Start with an arginine. It sits on a helix of the target, amid several other positively charged side chains, and a binder that lands here has to do something about that charge. The target is a STAS domain-containing protein from Emticicia, and the sequence used here may be only one domain of it.

The target's sequence: MSYSVEKTEHYALIQLNESKFDKSITGEIEKQIVVLYREGLTNMIVDFSKVLEIDETGLSLLRKATRVCRTEQGLFIVCTKDDDILDLIDGEKIPEIVLLPTVDEGIDAVFMNDLENDFREENDDEFDLGEDNGFTEGKF

The binder is a nanobody of 116 residues, numbered straight along the chain. We start from this one: EVQLVESGGGLVQAGGSLRLSCAASGSTVSDSFMGWYRQAPGKQRVVVASIFSSGFIRYSNSVKGRFTISRDNAKNTVYLQMNSLKPEDTAVYYCWLLDSRGFEYWGQGTQVTVSS

Computed backbone of the complex, before any changes:
Amino acid sequence: MSYSVEKTEHYALIQLNESKFDKSITGEIEKQIVVLYREGLTNMIVDFSKVLEIDETGLSLLRKATRVCRTEQGLFIVCTKDDDILDLIDGEKIPEIVLLPTVDEGIDAVFMNDLENDFREENDDEFDLGEDNGFTEGKF
Amino acid sequence: EVQLVESGGGLVQAGGSLRLSCAASGSTVSDSFMGWYRQAPGKQRVVVASIFSSGFIRYSNSVKGRFTISRDNAKNTVYLQMNSLKPEDTAVYYCWLLDSRGFEYWGQGTQVTVSS
């Protein structure tokens, strides 16, 4: 399989099995991100450990996905140790993207982000933790 | 170069209606993920409704059934029809666009005030 998706209560893990993150796969990955977002899994971890090349289409998808997750105070996390990939992504200056070496660190970051969001909501006493955050299905 | 210009805000009685418009230039609305956010006094800016490039639409639970997002591709404009308005809908409403390259853009905001 060119990729796999694991869903948990707190995050989705997308594991990329191809060495290229380019237009050959990004359309399919975008569709999966929209599905996950629709399902309320707005913390997403993408395992880039096998990825050696990324093109403009790939970089654009990372930028879009980061903003989409942030609409719900979620994180979009790219996990890799590859310095060339990290340099390319850093050069794009994508606001609020999270780059971490491993999936385990990505999971820790999701937990900390969810904890921080819970504190913020507690301090907003006039907002009952309510029923009004439903979003429905679609594509970007 | 991308610019979003909101219009249609104002003062309205509870139960009334308003229609917000967001005219875009420098980007094509049909190729973009777009939406409306609002920010009430002392609150965080939150998403109200969004429309995906595919045309798929999402609403927050607080406005579902009362608000309708739509777009007119020929005018490059996105709308928010707000019906059955409540005082709790009082906020500055912002148009938001995420373009095909992943860059986001915001309008200046338009005030909606709903009196009881």
């Amino acid at each position: 399989m060119s990729y796999s998706v694991e869903k948990t209560e707190h995050y989705a893990l997308i594991q990329l099995n191809e060495s290229k993150f380019d237009k050959s796969i990004t359309g399919e990955i975008e569709k999966q991100i929209v599905v996950l977002y629709r399902e309320g899994l707005t913390n997403m971890i993408v395992d880039f450990s096998k990825v050696l090349e990324i093109d403009e289409t790939g970089l654009s998808l990372l930028r879009k996905a980061t903003r989409v997750c942030r609409t719900e105070q979620g994180l979009f996390i790219v996990c890799t140790k590859d310095d060339d990939i990290l340099d390319l992504i850093d050069g794009e200056k994508i606001p609020e993207i999270v780059l971490l070496p491993t999936v385990d660190e990505g999971i820790d970051a999701v937990f900390m982000n969810d904890l921080e969001n819970d504190f913020r909501e507690e301090n907003d006493d006039e907002f009952d933790l309510g029923e009004d955050n439903g979003f429905t299905e679609g594509k970007f | 170069e991308v610019q979003l210009v909101e219009s249609g805000g104002g003062l309205v009685q509870a139960g009334g209606s308003l229609r917000l418009s967001c005219a875009a230039s420098g980007s094509t609305v049909s190729d973009s993920f777009m939406g409306w956010y609002r920010q009430a006094p002392g609150k965080q800016r939150v998403v109200v409704a969004s429309i995906f490039s595919s045309g798929f639409i999402r609403y927050s639970n607080s406005v579902k059934g009362r608000f309708t997002i739509s777009r007119d591709n020929a005018k490059n404009t996105v709308y928010l029809q707000m019906n059955s308005l409540k005082p709790e809908d009082t906020a500055v409403y912002y148009c938001w666009l995420l373009d095909s390259r992943g860059f986001e853009y915001w309008g200046q905001g338009t005030q909606v005030t709903v009196s009881s």

That arginine is the target's Arg67. Around it on the helices are Arg38, Arg63 and Lys64, with greasier ground at Val34, Tyr37 and Val68, and one acidic residue to remember, Glu72. In the starting design, the binder's Glu104, in the third loop (CDR3), pairs its charge with Arg67 and packs against it. Leu98 lies on Lys64 and Arg67, Phe103 on Arg63, and Trp96 on Thr71. From CDR1, Phe33 covers Val68 and Phe140, the target's last residue. From CDR2, Phe52 covers Val34, Tyr37 and Phe140, while Arg58 rests on Tyr37.

Everything here, structures and outcomes alike, is computed from models of the two proteins together; nothing has been measured. Each round changes the working design, meaning the best one so far, and is compared with it.

The first round is F103L. The binder's Phe103, in CDR3, lies against the target's Arg63. The leucine version is a poorer predicted binder, so the working design stays as it is. Leu103 still packs on Arg63, so the contact survives in kind. The likely loss is the flat aromatic ring, which suits an arginine side chain better than a branched aliphatic one.

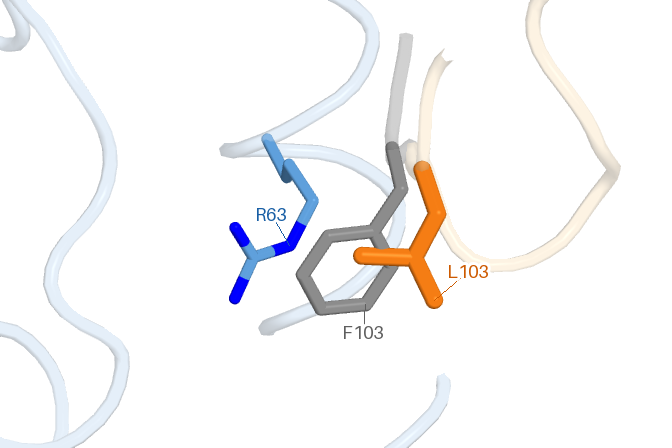
F103L beside the target's Arg63, with the old side chain in gray, the new one in orange and the target in blue. The close-ups each come from a single predicted structure, whose polar contacts are dashed; the text goes by what most predictions agree on, which may be fewer bonds.

Next comes E104F, at the binder residue that holds Arg67 by both charge and packing. The change is predicted to be very harmful, and we keep the glutamate. The model finds no placement it can trust, so there are no new contacts to read. Phenylalanine has no charge to offer an arginine, which is probably the heart of it.

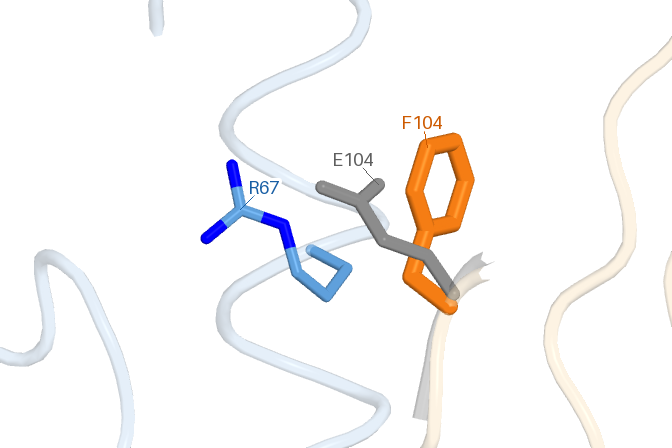
E104F near the target's Arg67, with the variant laid onto the earlier design's pose.

Now three changes at once: S53R/F56M/G102D. Ser53, in CDR2, hydrogen-bonds to the backbone of the target's Phe140 through both its own backbone and its side chain. Phe56, also in CDR2, has no lasting contact, and Gly102, in CDR3, just grazes Ser60, Arg63 and Lys64. The triple variant scores below the working design in the predictions and is dropped. The binder now sits differently on the target: Arg53 forms a salt bridge with Asp108, packs on it and bonds to it through its backbone, Met56 lies on Leu100, and Asp102 on Phe111. Arginine's new acidic partner may help draw the binder away, but the three changes can't be told apart.

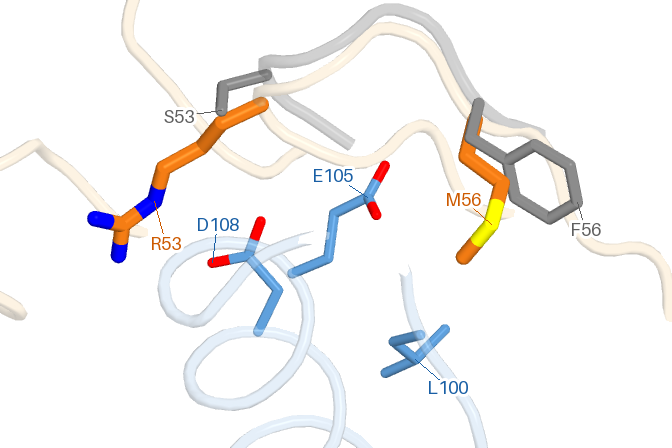
S53R and F56M near the target's Leu100, Glu105 and Asp108, with the old binder laid onto the new pose.

The next round is a single change in CDR2, S54N. Ser54 does little more than brush the target's Lys139. With asparagine there, the design is a better predicted binder, and S54N is carried forward. Asn54 itself only skims Val34, but the whole pose shifts: the binder's Val47 now packs on Thr71, and Phe56 on Val34. Those added contacts may account for the gain, though why asparagine should bring them about is not clear.

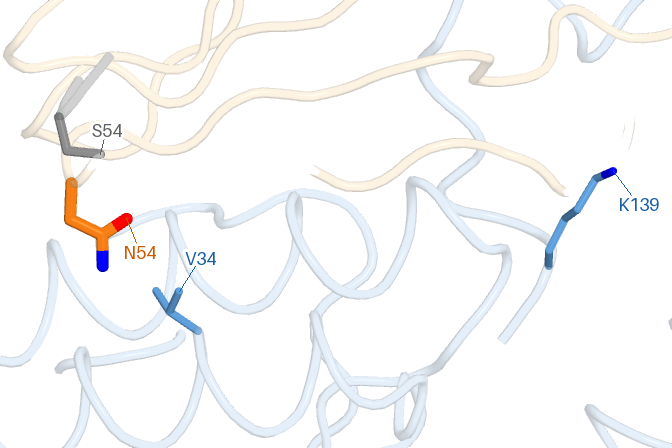
S54N near the target's Val34 and Lys139.

Stay in CDR2 for F52H. In the new working design, Phe52 covers the target's Val34 and Tyr37. Histidine also has a ring, so make your guess. The computed result is a large loss, and phenylalanine stays. No dependable pose comes back, so we can only infer: histidine's ring is smaller and more polar, a weaker match for a greasy patch.

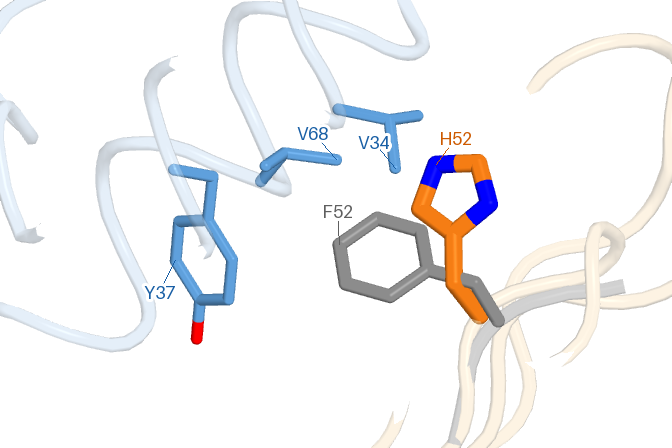
F52H near the target's Val34, Tyr37 and Val68, with the variant laid onto the earlier design's pose.

F103L now returns, this time with Asn54 in the background. Phe103 is still packed on the target's Arg63. Again there is a predicted loss, and again the change is left out. This time Leu103 hardly reaches Arg63 at all, which fits the earlier reading that this spot prefers an aromatic ring.

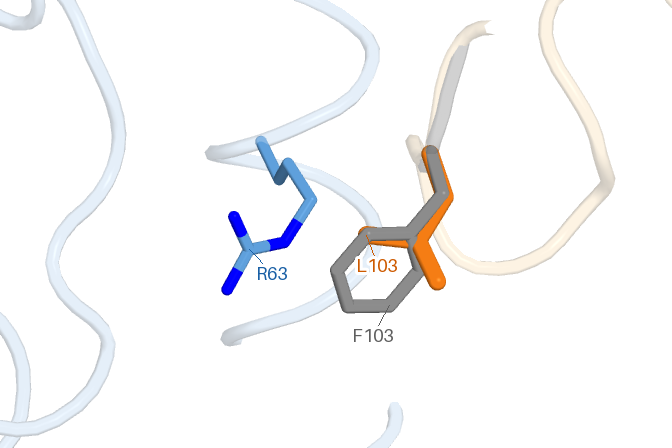
F103L near the target's Arg63, in the design that carries Asn54.

Right beside it is Gly102, and the change is G102D. The glycine lightly touches Ser60, Arg63, Lys64 and Arg67 of the target. An acid among so many bases sounds attractive on paper. Yet the variant falls far below the working design in predicted binding, and the glycine remains. The model can't settle on a pose. Perhaps there is simply no room for a side chain here, whatever its charge.

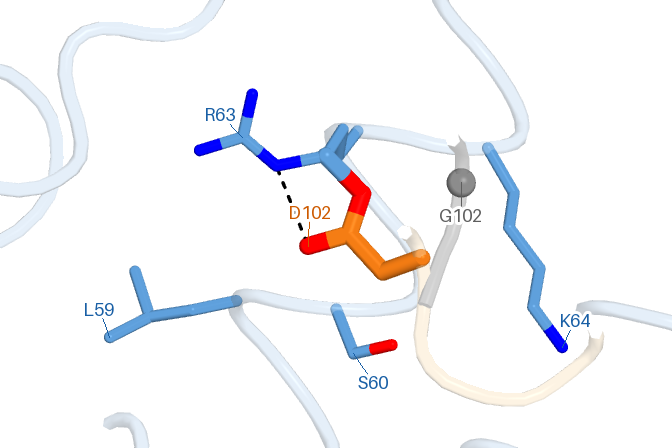
G102D near the target's Leu59, Ser60, Arg63 and Lys64.

Another triple follows: N54Q/R58Q/F103L. Asn54 skims the target's Val34, and Phe103 packs on Arg63. Arg58 is the busy one: it forms a salt bridge with Glu72, packs on Glu72 and Tyr37, and hydrogen-bonds to Tyr37's backbone. Together the changes make a much poorer predicted binder, and none is kept. No trustworthy contacts emerge. F103L alone has already cost something, though less than this. Losing the positive charge opposite Glu72 is a plausible further cost, but this round can't isolate it from N54Q.

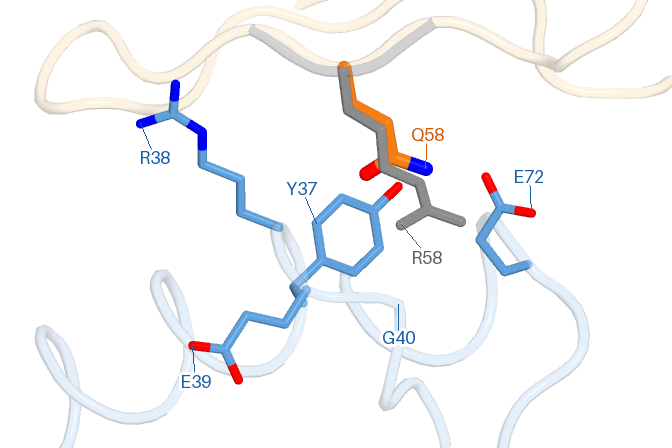
R58Q near the target's Tyr37, Arg38, Glu39, Gly40 and Glu72, with the variant laid onto the earlier design's pose.

Back to the partner of Arg67, with E104L. Glu104 still has its salt bridge and its packing there. Leucine is predicted to be severely harmful, and the working design is unchanged. Once more the model offers no firm placement. Leucine could still pack, but it can't answer a positive charge, so the missing charge is the simplest explanation.

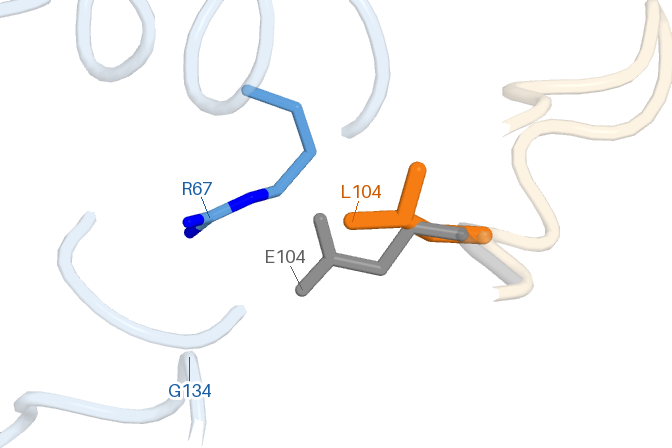
E104L near the target's Arg67 and Gly134, with the variant laid onto the earlier design's pose.

F103N tests the neighboring position with a small polar side chain in place of the ring that packs on the target's Arg63. It comes out as a poorer predicted binder, and Phe103 stays. Asn103 only grazes Arg63. Like leucine before it, asparagine lacks the broad aromatic face, and that probably explains the loss.

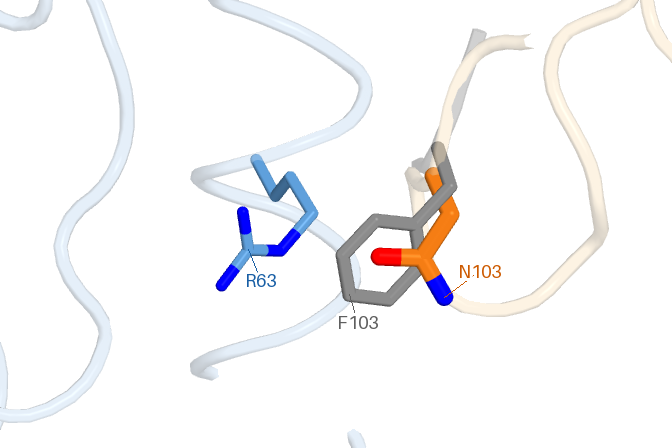
F103N near the target's Arg63.

What about a neutral side chain at the glycine? The change is G102Q, where Gly102 makes only light contact with Ser60, Arg63, Lys64 and Arg67 of the target. The predicted loss is again a large one, and the glycine is retained. The pose is unreliable here too. Since one charged and one uncharged replacement both fail, size, or the loss of glycine's flexibility, looks a likelier culprit than charge.

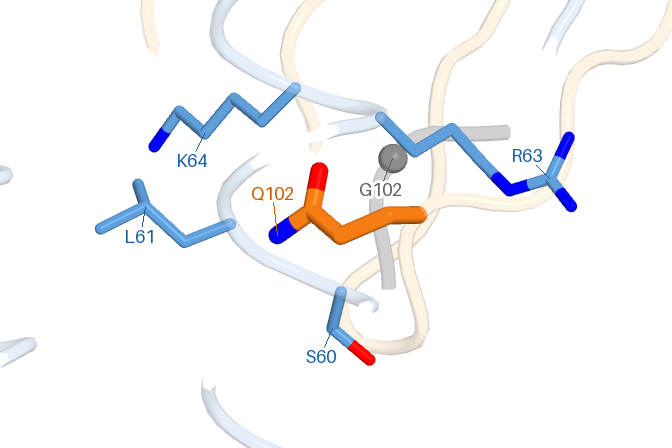
G102Q near the target's Ser60, Leu61, Arg63 and Lys64.

E104Q is a neat comparison. Glutamine is nearly the same size and shape as the glutamate it replaces, and still polar, but it is neutral, and Glu104 is the residue bound to Arg67 by a salt bridge. The modelled variant ranks far below the working design, which keeps its glutamate. No pose can be relied on. With size and polarity nearly matched, the negative charge itself seems to be what matters.

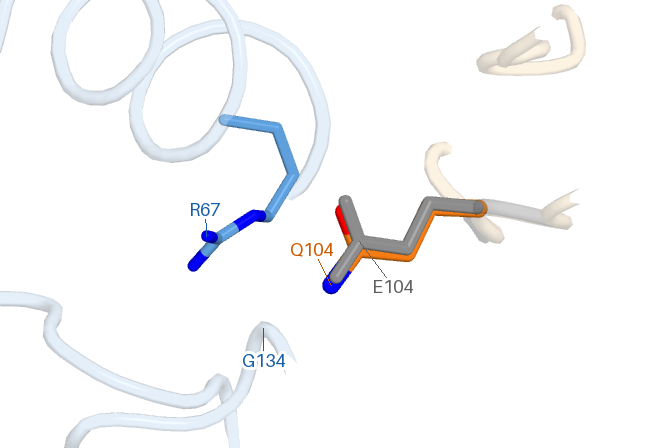
E104Q near the target's Arg67 and Gly134, with the variant laid onto the earlier design's pose.

Further back in CDR3, the change is D99Y. Asp99 comes only lightly against the target's Lys64. Tyrosine here gives a far poorer predicted binder, and the aspartate is kept. The binder takes up a different pose, in which Tyr99 has no lasting contact with the target. The change removes a negative charge and adds bulk, and either could be to blame.

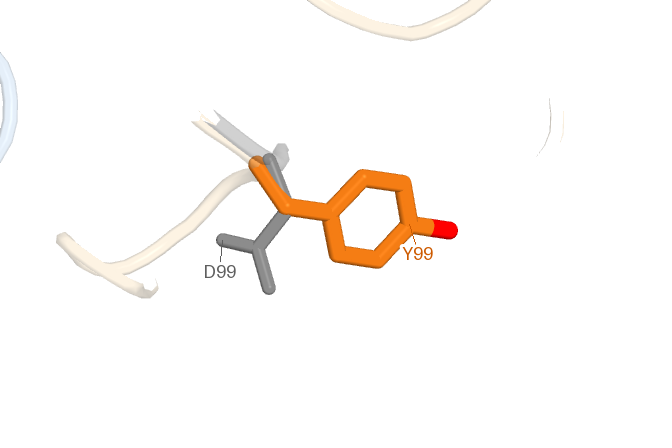
D99Y, with the old binder laid onto the new pose and no target residue close enough to be drawn.

Now F56M, on its own this time. Since the shift that came with Asn54, the binder's Phe56 has packed on Val34 and Arg38 of the target. Methionine is predicted to be harmless: the two designs come out about level, and the working design keeps its phenylalanine. Met56 packs on Val34, Val35 and Arg38, and after a small shift Phe52 also reaches Val68. One greasy side chain seems able to stand in for another here.

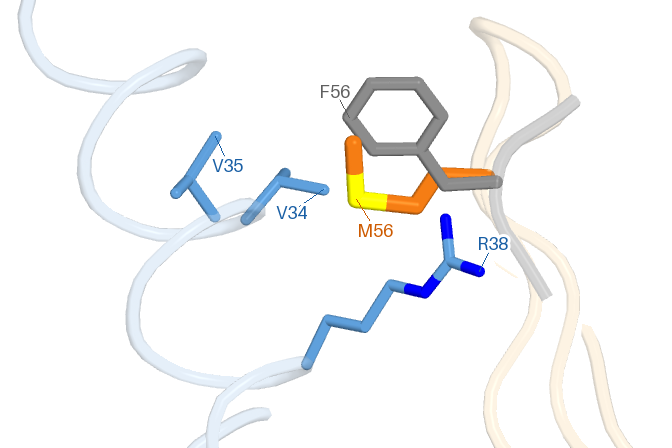
F56M near the target's Val34, Val35 and Arg38.

At the edge of CDR2, the change is R58K. Arg58 has its salt bridge with the target's Glu72, its packing on Glu72 and Tyr37, and its side-chain hydrogen bond to Tyr37's backbone. Lysine scores above arginine in the predictions, and R58K joins the working design. Lys58 keeps the salt bridge, the hydrogen bond and the packing on Tyr37, but gives up the packing on Glu72. The positive charge is preserved, which fits its being tolerated; the contacts don't show why it should be better.

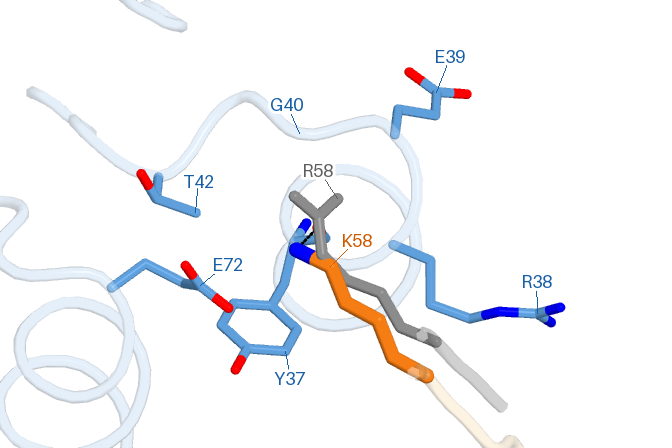
R58K near the target's Tyr37, Arg38, Glu39, Gly40, Thr42 and Glu72.

Three changes arrive together again: N54D/F56W/F103Y. Asn54 has no lasting contact at this point, Phe56 packs on the target's Val34 and Arg38, and Phe103 packs on Arg63. The combination is a better predicted binder, and all three changes are carried forward. Asp54 forms a salt bridge with Arg38, Trp56 packs on that same arginine, and Tyr103 keeps its packing on Arg63 while adding a hydrogen bond to it. As the pose shifts, Phe52 gains Arg38. There are costs: Phe33 leaves Tyr37, Val47 leaves Thr71, and Lys58 loses its bond to Tyr37's backbone. Better use of the two arginines is a reasonable explanation, but the credit can't be divided among the three.

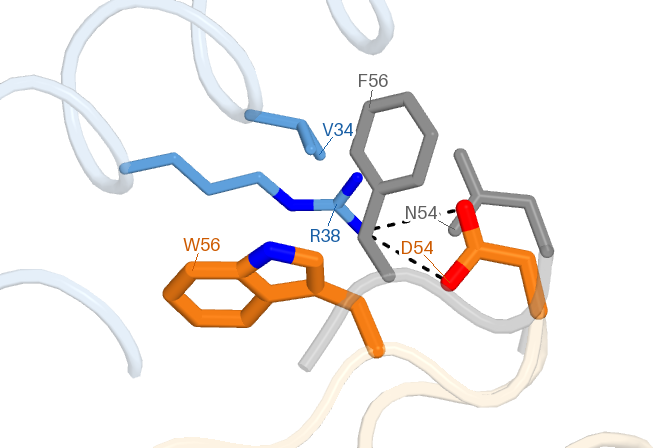
N54D and F56W near the target's Val34 and Arg38.

E104D keeps the negative charge and shortens the side chain that holds it. Glu104 has been packing on the target's Arg67 as well as pairing with it. Aspartate is predicted to be about as good, no more and no less, and the working design keeps glutamate. The pose shifts a little and the packing goes, but the salt bridge remains. That agrees with the earlier rounds, where every neutral replacement did badly.

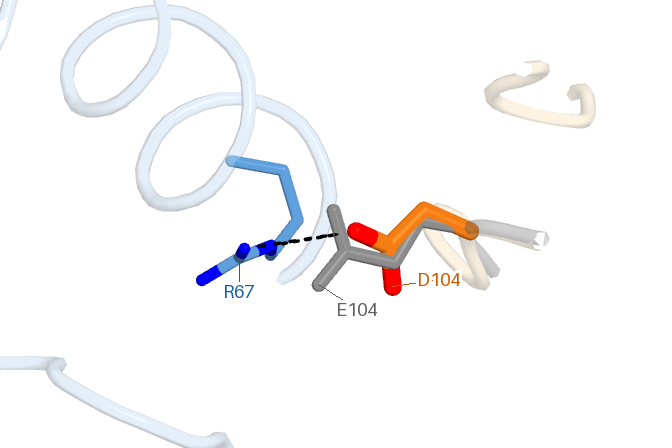
E104D near the target's Arg67, with the old binder laid onto the new pose.

The mirror-image question is D54E: same charge, longer side chain. Asp54 holds the target's Arg38 in a salt bridge. Glutamate brings a predicted loss, and Asp54 stays. Glu54 merely skims Val34, the salt bridge is gone, and Phe52 lets go of Arg38 too. Here charge alone is not enough; the extra length probably carries it past a good fit.

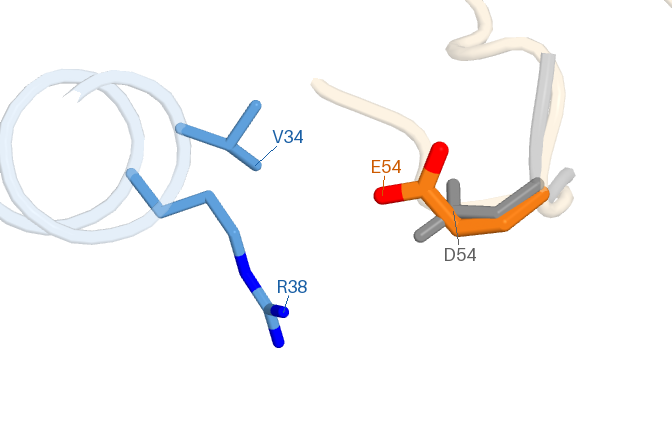
D54E near the target's Val34 and Arg38.

That was the last round, so the working design is now the overall best. It differs from the start by S54D, F56W, R58K and F103Y, and it is a far better predicted binder than the design we began with.

The best design's sequence: EVQLVESGGGLVQAGGSLRLSCAASGSTVSDSFMGWYRQAPGKQRVVVASIFSDGWIKYSNSVKGRFTISRDNAKNTVYLQMNSLKPEDTAVYYCWLLDSRGYEYWGQGTQVTVSS

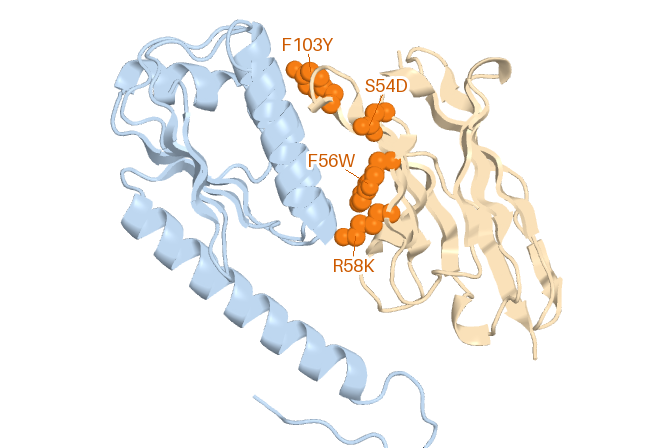
The whole complex, with the target in pale blue, the binder in pale orange and the side chains that differ from the start as orange spheres.

So what does this target want from a binder? Above all, the predictions favor an answer to its arginines. At position 104 of the binder, that means a negative charge for Arg67: glutamate and aspartate do about equally well, while phenylalanine, leucine and glutamine all fail badly. At 103, they favor an aromatic ring against Arg63. Leucine and asparagine both lose ground, and tyrosine adds a hydrogen bond, though its own share of the gain is untested. At 54, aspartate reaches Arg38 and the longer glutamate does not.

Glu72 asks for the opposite charge, and at 58 lysine is favored over arginine; glutamine was tried only in a failing combination. For the greasy patch around Val34 and Tyr37, phenylalanine at 52 is favored over histidine. Position 56 is more forgiving: phenylalanine and methionine come out level, and tryptophan is part of a combination that gained. Phe33 on Val68 and Thr71, Leu98 on Arg67, and the backbone of Ser100 bonding to Lys64 complete the modelled interface, but none of these was varied.

What the predictions advise against is filling the space at Gly102, where aspartate and glutamine each fail alone, or replacing Asp99 with a bulky tyrosine. They also caution against trusting charge by itself. Acids look welcome on this basic surface, but only at the right position and the right length.